The target is a TetR family regulatory protein from Lysinibacillus.

Target sequence: MARLYLHYSDKYDVMEDLQQELLKELERYVKHVQPLDAFQTLKMGQLYQPFIKVITCIKEHAPAFRMLLGEQGSPSFTQKVKMIFGSHILDRLSLIRKEAQDPEFQQYLQAFIASAILGVIQEWLDKGNENLTVEEMVALHFRLIRFLGNVVGTI

Starting minibinder: SLTTSEKIETLEELYREIERYERENPDASEEEKADNADAKALIRALLNFLRIRRRRERAAAQQ

Folding the sequences together gives this model.
Amino acid sequence: MARLYLHYSDKYDVMEDLQQELLKELERYVKHVQPLDAFQTLKMGQLYQPFIKVITCIKEHAPAFRMLLGEQGSPSFTQKVKMIFGSHILDRLSLIRKEAQDPEFQQYLQAFIASAILGVIQEWLDKGNENLTVEEMVALHFRLIRFLGNVVGTI
Amino acid sequence: SLTTSEKIETLEELYREIERYERENPDASEEEKADNADAKALIRALLNFLRIRRRRERAAAQQ
Repeated sequence: MARLYLHYSDKYDVMEDLQQELLKELERYVKHVQPLDAFQTLKMGQLYQPFIKVITCIKEHAPAFRMLLGEQGSPSFTQKVKMIFGSHILDRLSLIRKEAQDPEFQQYLQAFIASAILGVIQEWLDKGNENLTVEEMVALHFRLIRFLGNVVGTI
Repeated sequence: SLTTSEKIETLEELYREIERYERENPDASEEEKADNADAKALIRALLNFLRIRRRRERAAAQQ
């Protein structure tokens, strides 16, 4: 490996650059997700189209995301995906909810939500993403959110 | 910087070089063999990403 790497290091640099390009592609769609709009769309029983576009991006590049987010992938790549979701999806929650204005709570909330989103995506990729459409995956994701909200509401 | 087609060629070349190395080094450790298999799987996944990009670039150029 070290001898092969030294001989082809410029080609491995291209591979690392492509991973960053893939993250930029994902971020292009994630930046348009607004949590308040998503919650209102969910209350209306409709699919939130900006999230449809996020999942479409992941499905279109599923071989790369499956490999990079899987057991053989880089922890750095997984962390960067979590940061993309955390920074863009949860930025607006502090404007709406007082508990989200606490900086320490906000940090853990960002980690909690980003990990939950990624966990559902990783499960989908692991189980063969071709058996669920993008629309079915998004609906399942929001059904999980609604389920948890209903359980908490009975306590 | 490299065009999409040049990046594809670069990754295809790297894939072939890994396969050549594997043929020339059959006594590699199981760890090294797994690392090479993982590298090849990642190259295939990134080629899929690049080929989609190239298809879109060609479609846009025809518009």

Every structure here is computed, and every verdict on binding comes from those predicted structures rather than from a measurement.

The first round makes the substitution Phe49→Thr in the binder's second helix, and our model estimates that it diminishes binding. Phenylalanine lies against the target's Glu21, Leu22 and His61. Threonine keeps only His61, and although it adds a hydrogen bond there, that apparently cannot replace the ring's broad coverage.

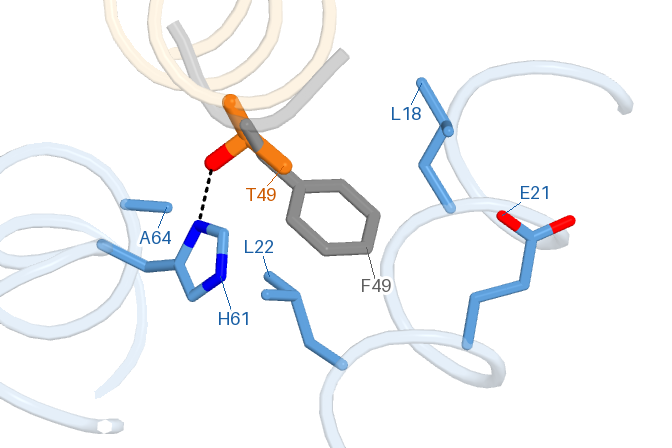
Phe49→Thr near the target's Glu21, Leu22 and His61, with the old side chain in gray, the new one in orange and target residues in blue. Each close-up shows one of several predicted models, with close polar atoms joined by dashes; some don't hold up in repeat predictions, and the text doesn't count them.

Against the baseline, still the starting design, Leu46→Ser loses heavily on predicted affinity. This second-helix leucine rests on the target's Met15 and Leu18, while serine reaches only Met15. The binder shifts, and its Lys7 loses a salt bridge to the target's Glu21. Leucine's close fit to this greasy patch probably helps seat the whole binder.

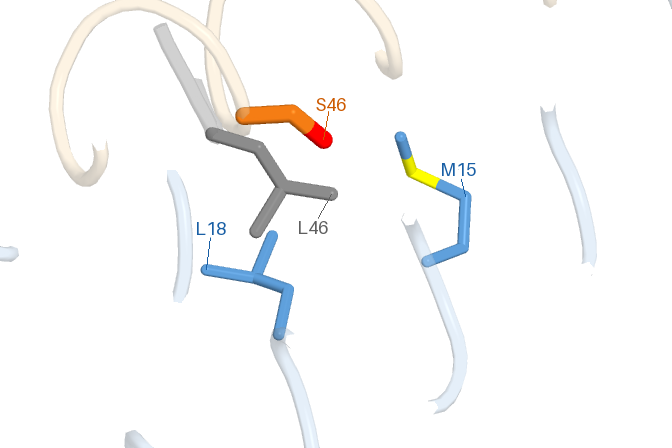
Leu46→Ser beside the target's Met15 and Leu18.

Asp35→Met, earlier in the same helix, is indistinguishable from the baseline in computed binding. Aspartate touches the target's Met1, and methionine finds no steady partner, which suggests the contact is worth little. Asp35 stays.

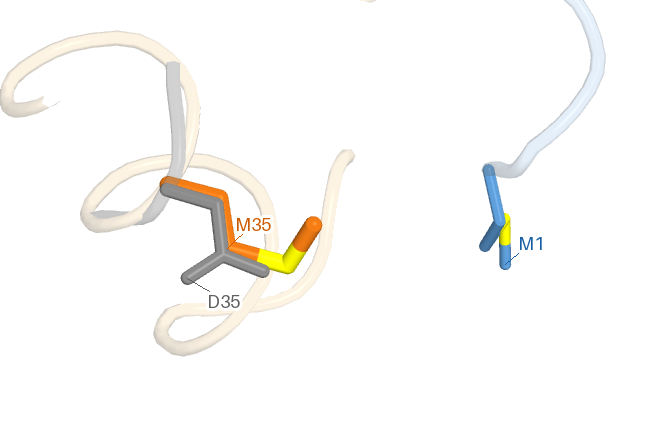
Asp35→Met with the target's Met1.

The predicted effect of Leu42→Ile, in the second helix, is strongly negative. Both isomers touch the target's Met15 and Leu68, and nearby contacts merely reshuffle, so the contacts don't explain the drop. Isoleucine branches right next to the backbone, which may fit the site or the helix poorly.

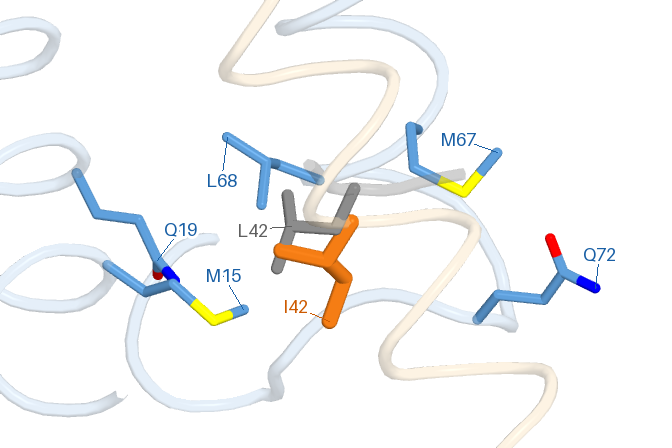
Leu42→Ile among the target's Met15, Met67 and Leu68.

With Leu42→Gln, the model estimates essentially no change in binding. Glutamine gives up the target's Met15 but keeps Leu68, reaches Gly73 and hydrogen-bonds to the backbone of Gln72. A flexible side chain can seemingly trade some hydrophobic packing for a polar contact with this loop. The baseline keeps its leucine.

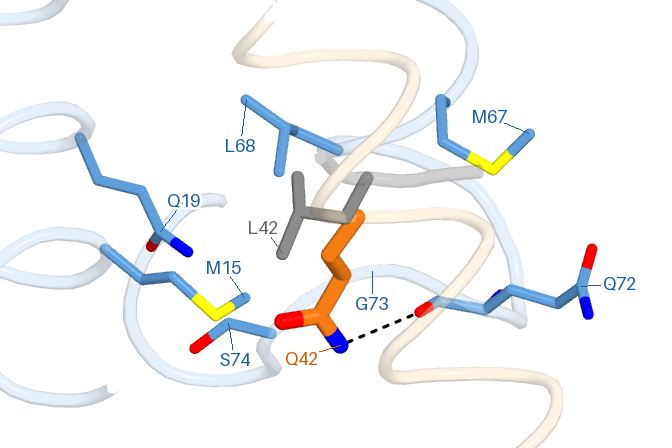
Leu42→Gln with the target's Met15, Leu68, Gln72 and Gly73.

In the binder's first helix, Glu17→Arg loses to the baseline by a wide margin on predicted affinity. Glutamate leans on the target's Tyr8 and hydrogen-bonds to it. With arginine, the model cannot place the binder reliably. Losing a hydrogen-bond acceptor and bringing positive charge near the target's Lys11 are both plausible causes.

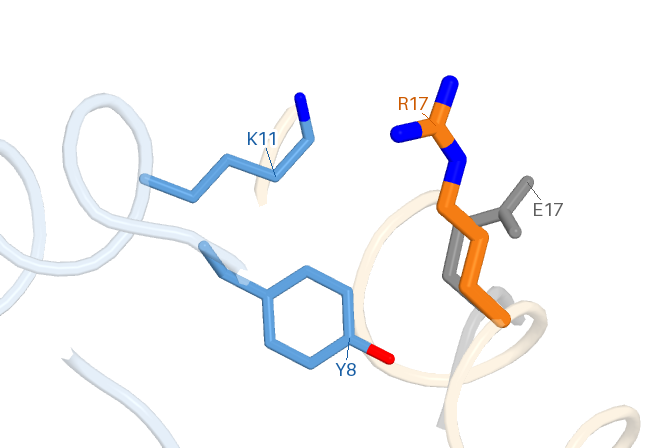
Glu17→Arg near the target's Tyr8 and Lys11.

Set against the baseline, Leu42→Val is far inferior in modelled binding. The shorter side chain holds on to the target's Met15 but no longer reaches Leu68. Valine shares isoleucine's early branch, which the tolerated glutamine lacks, so shape may matter more here than greasiness.

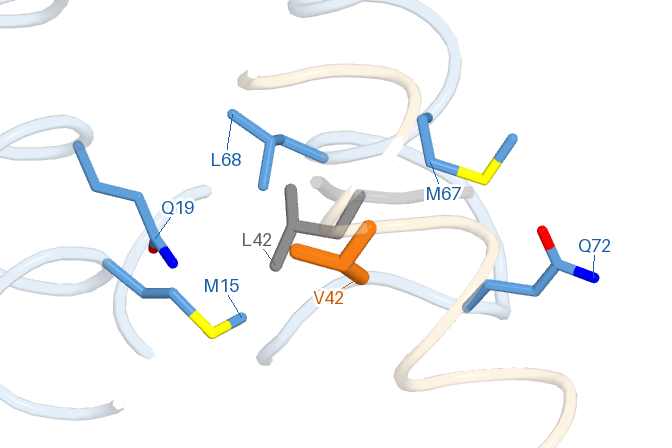
Leu42→Val among the target's Met15, Met67 and Leu68.

Leu46→Ile has a strongly negative effect on predicted binding. Where leucine lay across the target's Met15 and Leu18, isoleucine yields no trustworthy binding arrangement. It is just as large and about as hydrophobic, so together with the serine result, this points to a need for leucine's particular shape.

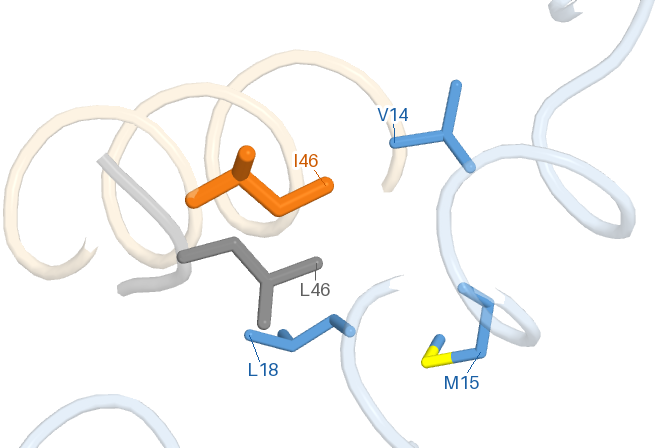
Leu46→Ile beside the target's Val14, Met15 and Leu18.

Our model estimates that Glu13→Lys, in the first helix, sharply diminishes binding. Glutamate sits against the target's Lys11, whereas the new lysine has no lasting contact, and the binder's Leu14 slips off the target's Tyr12. Repulsion between the lysines is a likely reason.

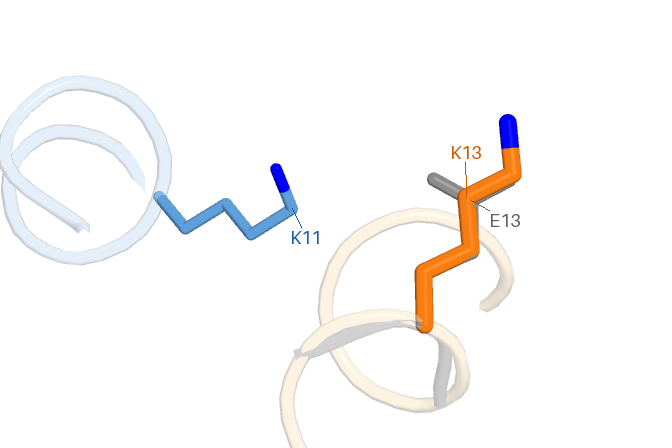
Glu13→Lys with the target's Lys11.

Glu32→Asp, near the start of the second helix, ties with the baseline on predicted affinity. Glutamate only grazes the target's Met1, while aspartate forms a salt bridge with Arg3. Charge pairs at an interface's edge often gain little over contact with water, which may be the case here. Glu32 stays.

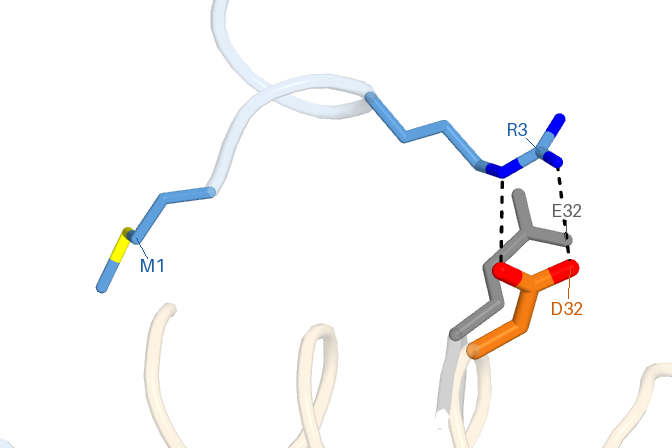
Glu32→Asp near the target's Met1 and Arg3.

The Leu42→Phe variant is far inferior to the baseline in computed binding. Leucine's packing on the target's Met15 and Leu68 gives way to a complex the model cannot settle on. The rigid ring is probably too bulky for a space that accepts leucine or glutamine.

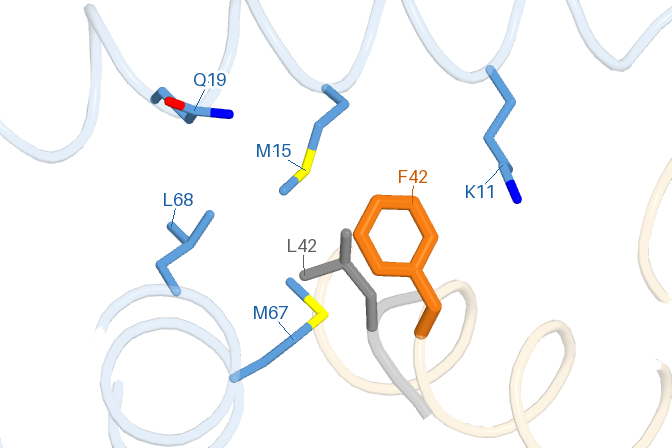
Leu42→Phe among the target's Met15, Met67 and Leu68.

The effect of Asp38→His, in the second helix, is predicted to be positive. Aspartate touches only the target's Gln72. Histidine keeps that contact, hydrogen-bonds to the Gln72 backbone and also rests on Met67, while the binder's Asn48 picks up the target's Pro63. A ring that can both pack and donate a hydrogen bond seems well suited to this meeting of helix and loop. This variant becomes the baseline.

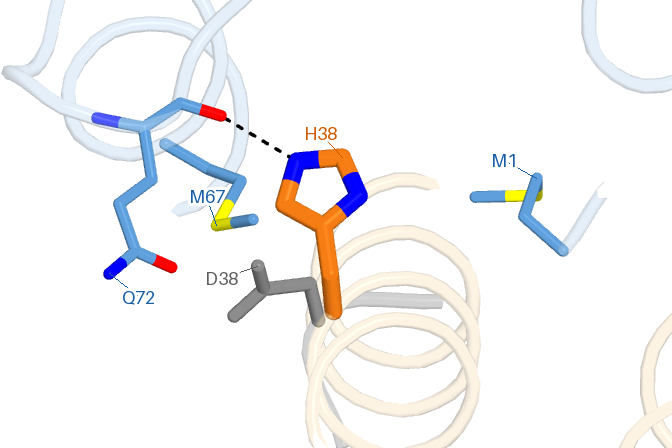
Asp38→His with the target's Met67 and Gln72.

On that new background, the model estimates that Leu14→Glu greatly diminishes binding. This first-helix leucine nestles among the target's Tyr8, Lys11 and Tyr12. Glutamate forms a salt bridge with Lys11 but loses both tyrosines, and the binder's Ile18 and Ile43 lose their grip on the target's Leu4 and Met15. The charge pair appears to be a poor exchange for nonpolar packing.

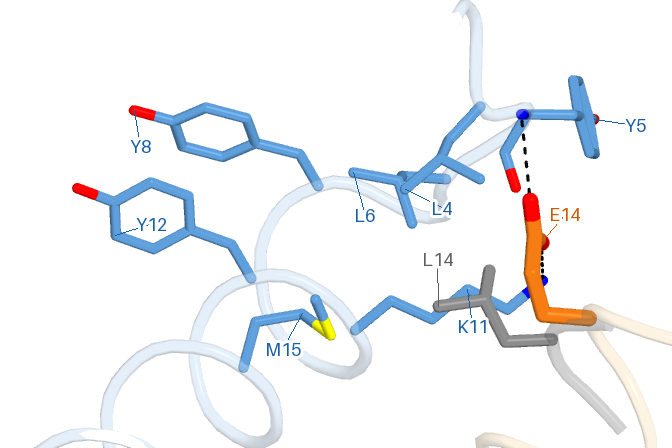
Leu14→Glu among the target's Tyr8, Lys11 and Tyr12.

Against the baseline, Leu11→Val, also in the first helix, ties on predicted affinity. Leucine touches the target's Met15 and Leu18, and valine only Met15. The binder's Leu14 now reaches Met15 too, which may offset the loss. Leu11 is retained.

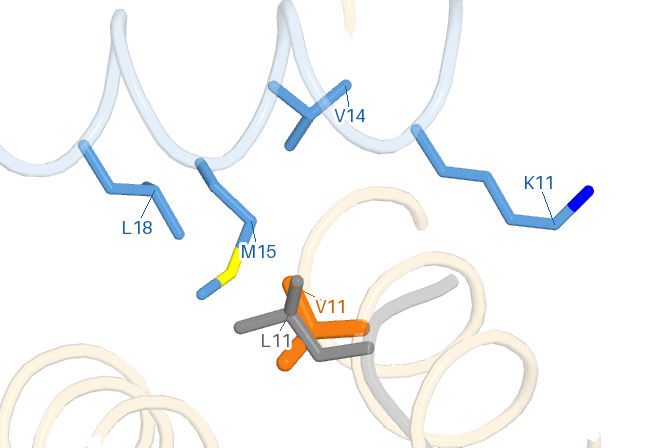
Leu11→Val beside the target's Met15 and Leu18.

Asn48→Glu, in the second helix, proves inferior to the baseline in modelled binding. Both side chains lie against the target's Pro63, so the contacts offer no explanation. One possibility is that the added negative charge sits too close to the target's Glu60.

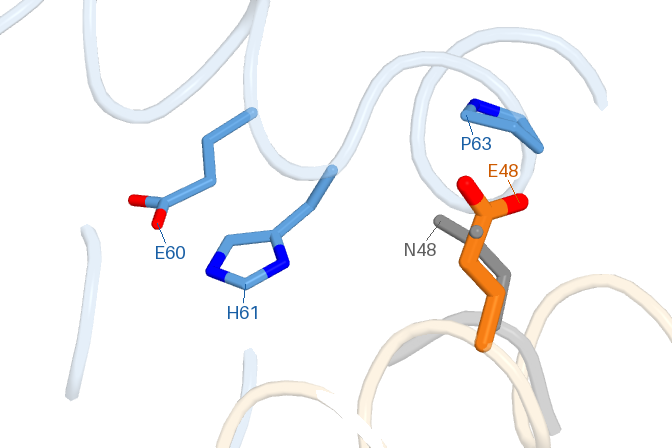
Asn48→Glu near the target's Glu60, His61 and Pro63.

The predicted effect of Ala45→Gly, in the same helix, is positive. Alanine presses on the target's Pro63 and Ala64, while glycine hardly reaches them. New hydrogen bonds appear elsewhere, from the binder's Asn48 to the target's Glu60 backbone and from the binder's Tyr21 to the target's Arg3. Glycine usually destabilizes a helix, but here removing a methyl group may let the proteins settle together more comfortably. The substitution is kept.

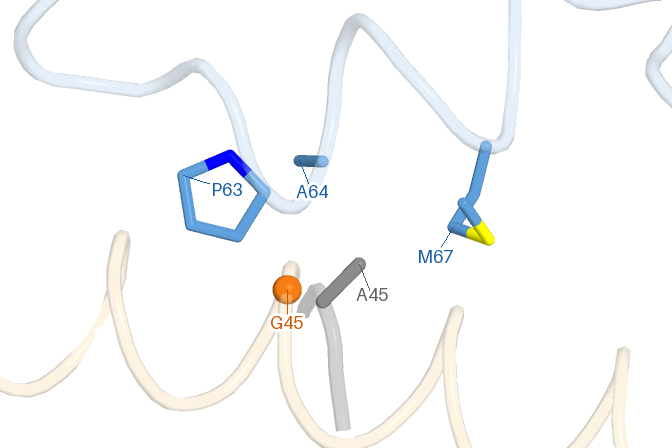
Ala45→Gly facing the target's Pro63 and Ala64.

The best design overall carries Asp38→His/Ala45→Gly. Its interface is modelled with confidence, and its predicted binding is far better than that of the starting design.

Final sequence: SLTTSEKIETLEELYREIERYERENPDASEEEKADNAHAKALIRGLLNFLRIRRRRERAAAQQ

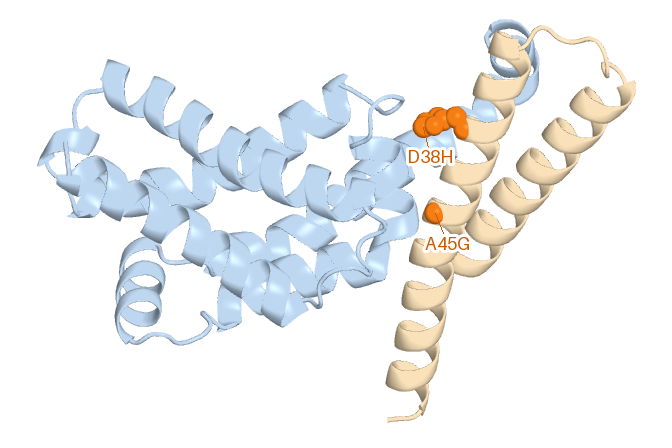
The final complex, with the target in pale blue, the binder in pale orange and the positions that differ from the start as orange spheres.

For this target, the predictions favor a well-fitted hydrophobic core: the binder's Leu14 against the target's Tyr8 and Tyr12, Leu42 against Met15 and Leu68, Leu46 against Met15 and Leu18, and Phe49 across Glu21, Leu22 and His61. They disfavor a charge at 14, a small polar residue at 46 or 49, isoleucine at 42 or 46, and valine or phenylalanine at 42, though glutamine is tolerated there.

Around that core, they favor glutamates at binder positions 13 and 17 over positive charges near the target's Lys11, and neutral asparagine over glutamate at 48. Histidine at 38 suits the target's Met67 and the Gln72 backbone, and glycine at 45 leaves room for Pro63 and Ala64. Binder positions 11, 32 and 35 accept the changes tried, and a new salt bridge alone is no reason to expect tighter binding.